Editing a minibinder against an archaeal VapC9 protein

The target is an archaeal VapC9 PIN-like domain-containing protein.

Target sequence: MQEILVDACGWAALIEGRINLDHGMQSVVGPFQLILLDTVEAELVKLEEKNRSNLLLDLLRQKAQIMEAKEGHGKHTDDQLFVIAKEKDIPVLTIDKELKKRLHHAGCSVIEVLGGKRLRLIE

Starting minibinder: SLSPAERRRLREYAAYLAKGERIAEFFGFTFEEQIRILENYLAGATDPDLRAIIRIFIRRAKAKLRAQ

Modelled complex:
């Protein structure tokens, strides 16, 4: 079971892309478990306030395991994601160029959205 | 017949629900899970047009469940 950390921008890119549904996330990583930090969830709540709907966020909540960010992980979500990804050796779903560079430098995997339509695991 | 504004609103609701359907399939939700999520969404919806579209997607998911 591959754990995957979800970044807010990665989730946003996923839901705004026209993803090929024939293969899904399992085709990229096999059996998987999404991990949603409480701080990332808070960012997503703010984004969904504009839409006056939480259907898409509720889908994420139903599949993800919620994880509480700890004091030692830092104040900002990208720092928290980086520290946890390195500690647990698990990929991060993100499109943030700076976070991707940090993850690659540390030997961590990234799952990114290609052309707004496909996912790619970059090891 | 429906006004242009009513048609636009219904199309917007349908597009949003269709996006939800695509995401649920991508993450491997069962049709039972999709029905439950949609029923919860329906329970909180007050706009009759939104409620009508949600019911359409519930019927779609139920039909898929019967066909599997």
């Amino acid at each position: 079971m591959q754990e995957i950390l979800v970044d807010a921008c990665g989730w946003a890119a996923l839901i705004e892309g026209r993803i090929n549904l024939d293969h899904g996330m399992q085709s990229v990583v096999g059996p998987f478990q999404l991990i949603l930090l409480d701080t990332v969830e808070a960012e997503l709540v703010k984004l969904e306030e504009k839409n006056r709907s939480n259907l898409l966020l509720d889908l994420l909540r139903q599949k993800a395991q919620i994880m509480e960010a700890k004091e030692g992980h830092g104040k900002h979500t990208d720092d928290q994601l980086f520290v946890i990804a390195k500690e647990k050796d698990i990929p991060v779903l993100t499109i943030d160029k700076e976070l991707k560079k940090r993850l690659h430098h540390a030997g961590c995997s990234v799952i990114e959205v290609l052309g707004g339509k496909r996912l790619r695991l970059i090891e | 017949s429906l006004s242009p504004a009513e048609r636009r609103r219904l199309r917007e609701y349908a597009a949003y629900l269709a996006k939800g359907e695509r995401i649920a399939e991508f993450f491997g939700f069962t049709f039972e899970e999709q029905i439950r999520i949609l029923e919860n969404y329906l329970a909180g919806a007050t706009d009759p047009d939104l409620r009508a579209i949600i019911r359409i997607f519930i019927r779609r998911a139920k039909a898929k469940l019967r066909a599997q």

All structures and binding outcomes here are computed predictions, and none comes from an experiment.

The first mutant is G28K/Y41F, and it gives a large predicted loss against the starting sequence, our initial working design. The binder's loop residue Gly28 only grazes target Lys63, while its Tyr41, in helix 2, hydrogen-bonds to target Ser53 and rests on Leu55. The mutant has no reliable binding pose. Lysine may be repelled by Lys63, and phenylalanine lacks tyrosine's hydrogen-bonding hydroxyl, so either edit could be responsible. Both are dropped.

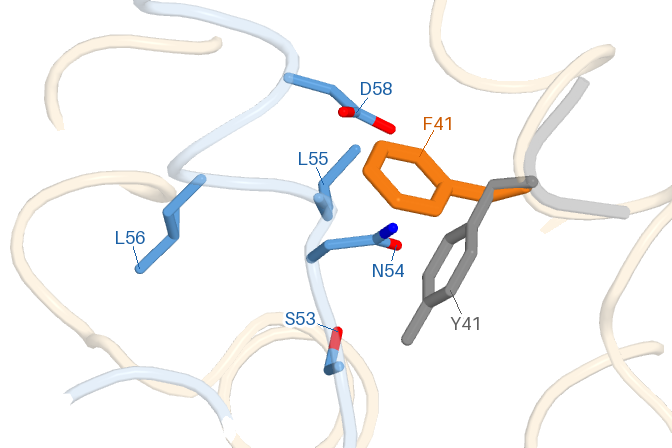
Y41F laid onto the earlier pose near target Ser53, Leu55 and Asp58, with the old side chain gray, the new one orange and target residues blue. Each close-up shows one of several predicted models, with close polar atoms joined by dashes; only those that persist from model to model count as bonds in the text.

The next mutant, G28W, is predicted to be severely damaging. The faint contact with target Lys63 gives way to a complex that cannot be modelled with confidence. Glycine allows backbone turns that other residues resist, and since both mutants replacing it fare badly, this loop may need that freedom or simply lack room.

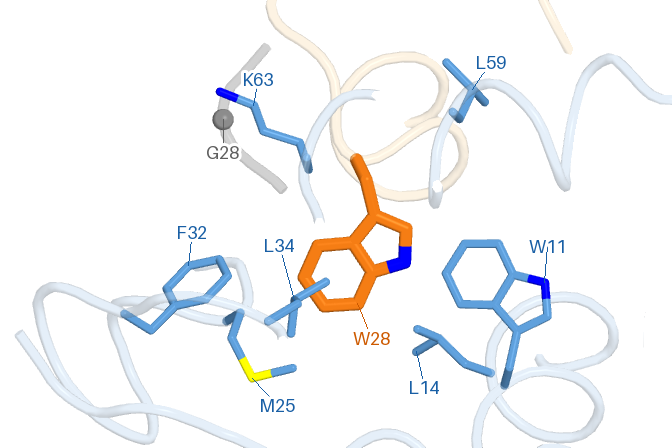
G28W laid onto the earlier pose near target Trp11, Phe32, Leu34 and Lys63.

With E25D, predicted affinity falls steeply. Glu25, in binder helix 1, only brushes target Leu21, and the mutant finds no dependable pose. So slight a contact does not explain the result. Aspartate keeps the charge but is less suited to helices, which might unsettle this part of the binder.

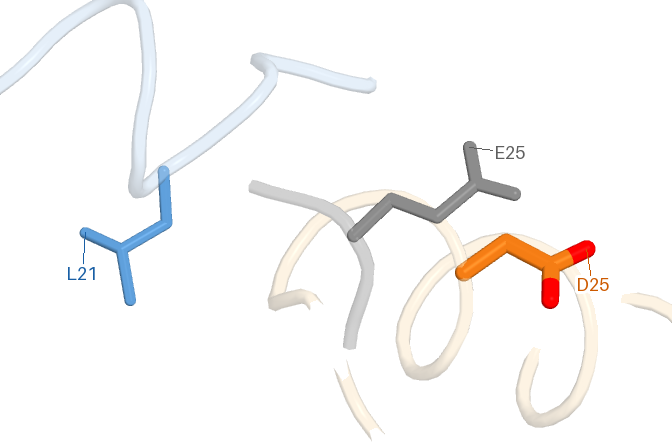
E25D beside target Leu21.

R22F/F29M is predicted to be very harmful. Binder Arg22, in helix 1, sits near the like charge of target Arg18, and loop residue Phe29 lies against target Leu59, Gln62 and Lys63. Removing a repulsion sounds useful, but the mutant has no trustworthy pose. Trading a rigid ring for flexible methionine may outweigh any benefit, though the two edits cannot be judged separately.

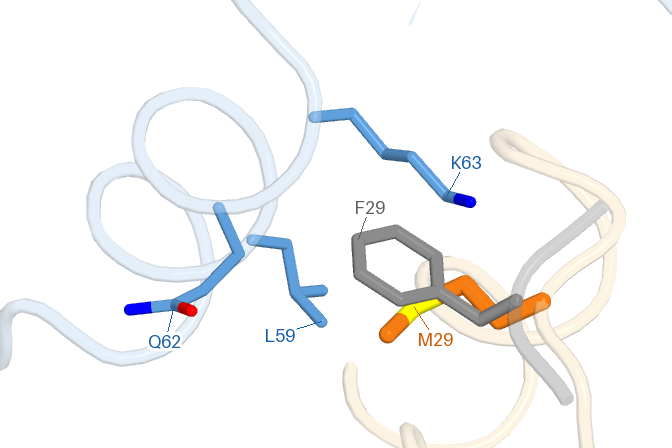
F29M laid onto the earlier pose beside target Leu59, Gln62 and Lys63.

The mutant L17V brings a predicted gain. In binder helix 1, Leu17 packs against target Leu55, whereas the shorter valine hardly reaches it. Elsewhere, binder Phe26 gains target His23 and leaves Leu14, and binder Lys19 loses its salt bridge to target Glu16. These contacts offer no clear explanation, although less bulk may let the helix settle more comfortably. L17V enters the working design.

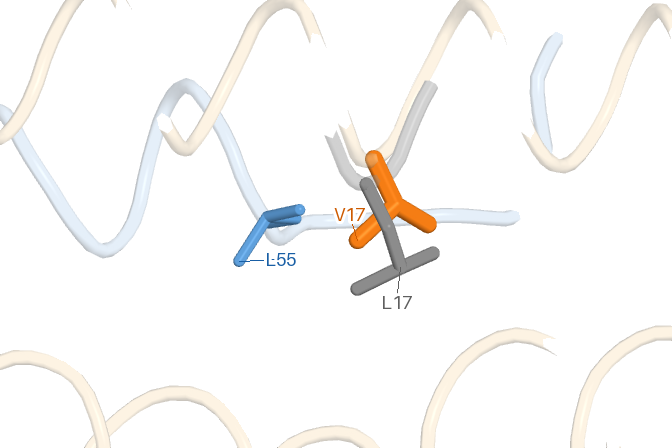
L17V beside target Leu55.

For F27M, the result is a predicted loss. Phe27, at the end of binder helix 1, contacts target Trp11, Leu14, Met25, Phe32, Leu34 and Lys63, and its backbone hydrogen-bonds to Lys63. Methionine keeps only Trp11 and Leu14, adding a backbone hydrogen bond with target Leu21. Other contacts shift too, with binder Lys19 leaving target Ile15. A broad aromatic ring probably fills this largely hydrophobic patch better than a thin chain, and Phe27 stays.

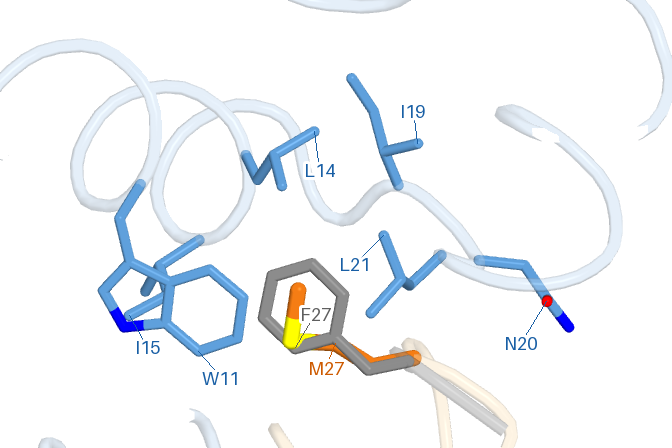
F27M near target Trp11, Leu14 and Leu21, with the old binder laid onto the new pose.

E25V/F27W is predicted to be strongly damaging. In the working design, binder Glu25 leans on target Leu21 and Phe27 occupies the patch around target Trp11, but the mutant cannot be placed reliably. Tryptophan may be too large for that space, and branched valine may weaken the helix. Either would suffice, and neither edit is kept.

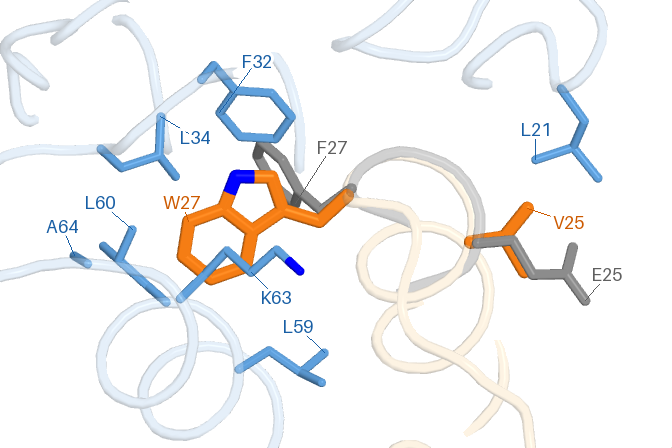
E25V/F27W laid onto the earlier pose near target Leu21, Phe32, Leu34 and Lys63.

With A24S, predicted affinity drops sharply. Ala24, in binder helix 1, makes only glancing contact with target Leu59, and the serine version has no convincing pose. That contact alone says little about why. Serine may bring an unpaired hydroxyl into greasy surroundings, and it supports a helix less well than alanine.

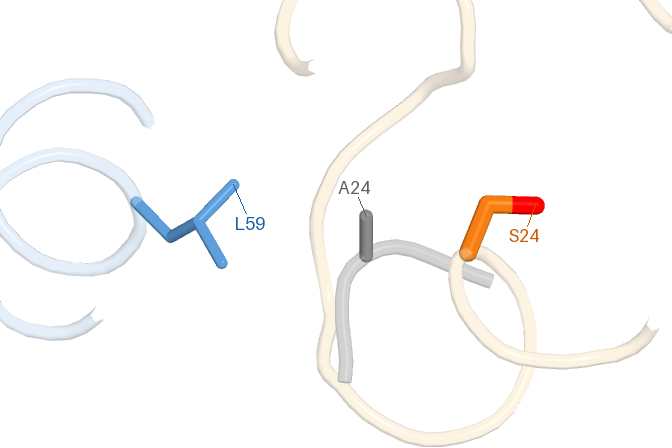
A24S laid onto the earlier pose beside target Leu59.

The mutant I23D produces a large predicted loss. Ile23 projects from binder helix 1 onto target Ile15 and Leu59, and with aspartate the model no longer settles on a bound arrangement. The likely cause is the cost of taking a charged group out of water and placing it among hydrocarbon side chains.

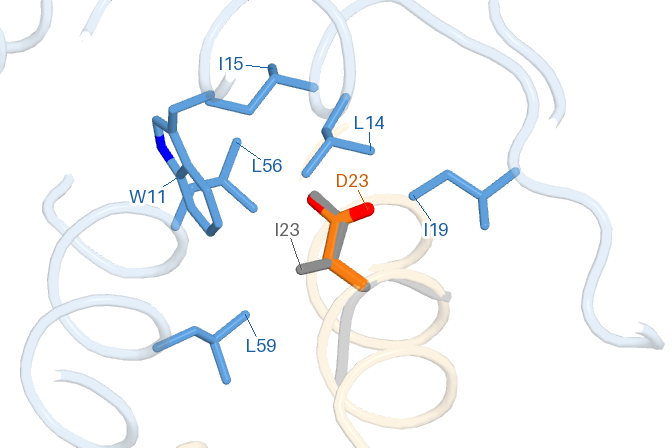
I23D laid onto the earlier pose near target Ile15, Leu56 and Leu59.

F27L/F29Y is predicted to be highly harmful. The binder's Phe27 covers the patch around target Trp11 and Leu14, and its Phe29 covers target Leu59, Gln62 and Lys63. No credible pose remains after the edits. Leucine may underfill the first site, or tyrosine's hydroxyl may fit poorly at the second. The working design still carries only L17V.

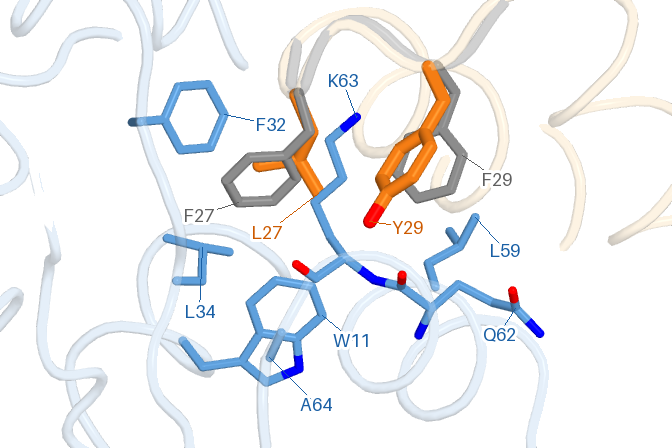
F27L/F29Y laid onto the earlier pose near target Trp11, Leu59, Gln62 and Lys63.

The mutant F26N/Y41H delivers a large predicted gain. In binder helix 1, Phe26 touches target Ile19, His23, Gly24, Met25 and Leu119. The smaller asparagine keeps just Ile19, and the backbone hydrogen bond at this position moves from target Met25 to Leu21. In binder helix 2, His41 preserves tyrosine's hydrogen bond to target Ser53 and its contact with Leu55, while adding a hydrogen bond to Asp58 and packing against Asn54 and Asp58.

Meanwhile, binder Tyr16 gains a hydrogen bond to target Glu48, and binder Lys19 recovers its salt bridge with target Glu16, although some contacts, such as binder Phe27 with target Met25, disappear. Histidine's compact polar ring plausibly suits the polar residues around Leu55, and asparagine may ease crowding, but the credit belongs to the pair. Both edits join the working design.

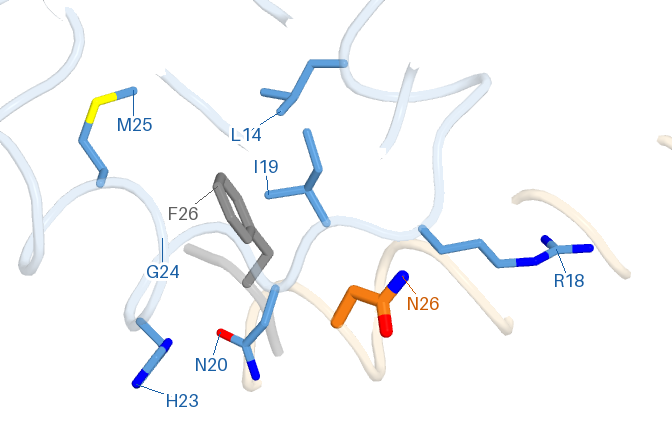
F26N near target Ile19, His23, Gly24 and Met25.

Y16F/I37M is predicted to be deeply damaging. Tyr16, in binder helix 1, hydrogen-bonds to target Glu48 and Ser53 and to the backbone of Ser53 and Leu55, with its ring against Asn51, Leu55 and Leu56. Binder Ile37, in helix 2, rests on target Gln62. The mutant yields no reliable pose. Losing the hydroxyl is the obvious suspect, but methionine could contribute, and both edits are discarded.

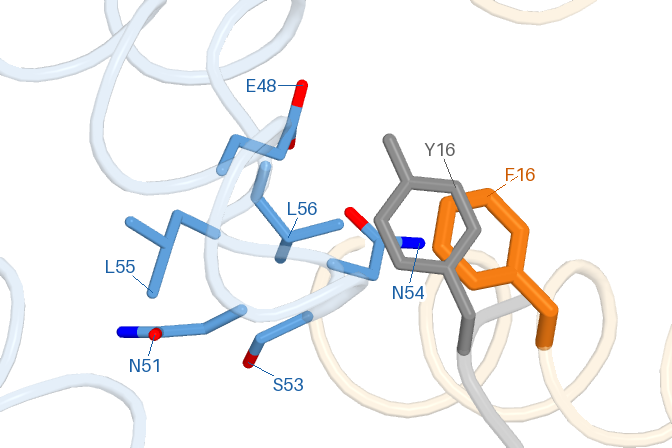
Y16F near target Glu48, Asn51, Ser53, Leu55 and Leu56.

The mutant I23V is predicted to be advantageous. Binder Val23 meets the same target residues as isoleucine, Ile15 and Leu59, so the contacts do not reveal the reason. Unlike aspartate, valine preserves the hydrophobic character, and being one carbon smaller than isoleucine may give it an easier fit. The working design takes on I23V.

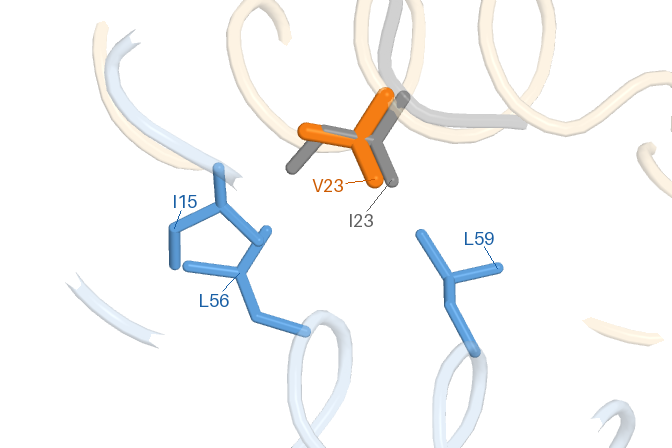
I23V near target Ile15, Leu56 and Leu59.

With V17L, which restores the original residue, predicted affinity falls. Both side chains now only skim target Leu55. Binder Tyr16 loses a hydrogen bond to target Ser53 and gains one to the backbone of Leu56, which binder Val23 also begins to touch. Leucine may nudge its neighbor out of position. Valine is thus preferred in both backgrounds tested, and it stays.

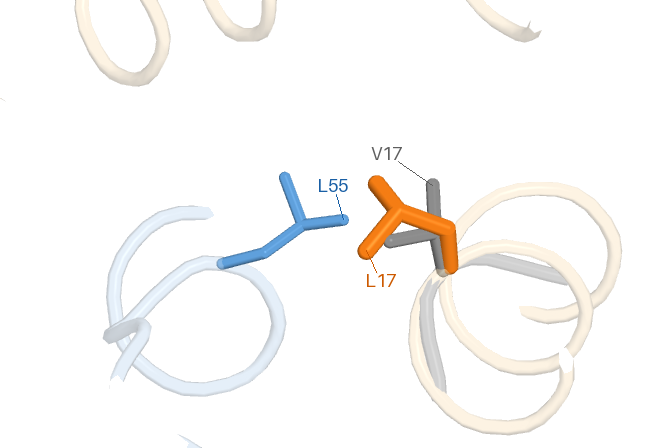
V17L beside target Leu55.

V23M leads to a large predicted loss. Binder Met23 retains target Ile15 and Leu59 and reaches further, to Trp11 and Leu56. However, binder Phe27 loses target Leu14 while gaining Lys63, and binder Arg9 approaches the like charge of target Arg52. The longer side chain may push the surrounding interface out of register, a reminder that touching more residues need not mean fitting better. Val23 remains.

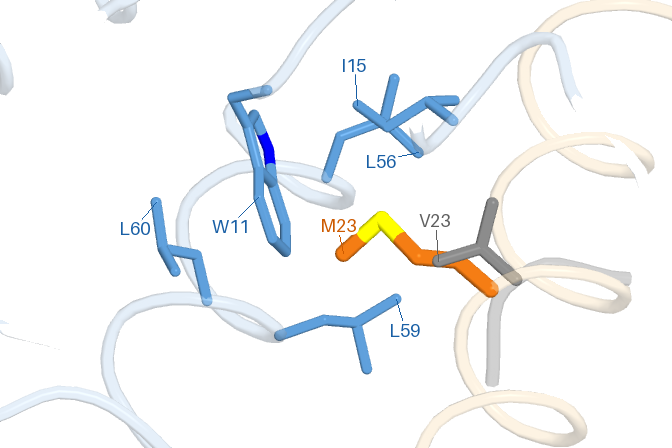
V23M among target Trp11, Ile15, Leu56 and Leu59.

The mutant R36P is predicted to be harmful. Arg36, in binder helix 2, lightly touches target Gln62, and proline makes no lasting contact. Binder Ile37 gains Gln62, but binder Arg9 again nears target Arg52. Proline cannot donate a backbone hydrogen bond, so distortion of the helix is a likelier cause than the small lost contact. The edit is dropped.

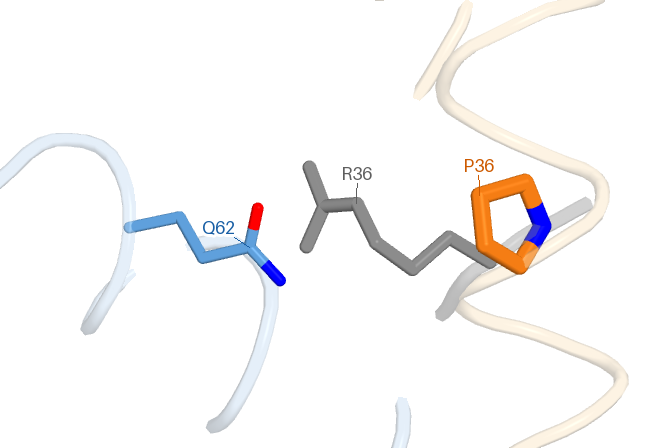
R36P near target Gln62.

The best design overall carries L17V/I23V/F26N/Y41H. It has a confidently modelled interface and is predicted to bind far better than the start.

Final sequence: SLSPAERRRLREYAAYVAKGERVAENFGFTFEEQIRILENHLAGATDPDLRAIIRIFIRRAKAKLRAQ

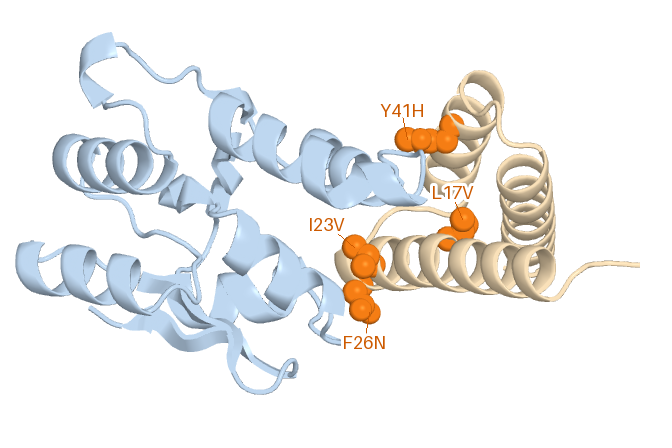
The whole final complex, with the target pale blue, the binder pale orange and the side chains that differ from the start as orange spheres.

Against this target, the predictions favor closely fitted hydrophobic side chains flanked by polar contacts. Binder position 23 does best with small, nonpolar valine against target Ile15 and Leu59, with Ala24 alongside. Position 27 favors phenylalanine, which ends up against target Trp11, Leu14 and Leu21. Binder Phe29 covers target Leu59, Gln62 and Lys63, though its replacements were tested only in pairs. Binder Ile37 and Leu38 add packing on target Leu59 and Leu55, respectively.

On the polar side, the favored design has rings that can hydrogen-bond: binder Tyr16 to target Glu48, Ser53 and the nearby backbone, and binder His41 to target Asp58. His41 is supported only together with Asn26, which rests on target Ile19. Valine is preferred to leucine at binder position 17. Salt bridges link binder Lys19 to target Glu16 and binder Asp47 to target Arg52, although neither binder residue was edited.

The predictions argue against charge or extra length at binder position 23, against losing the ring at 27, and against proline at 36. They also favor leaving Ala24, Glu25 and Gly28 alone, since even residues with little target contact can be costly to change.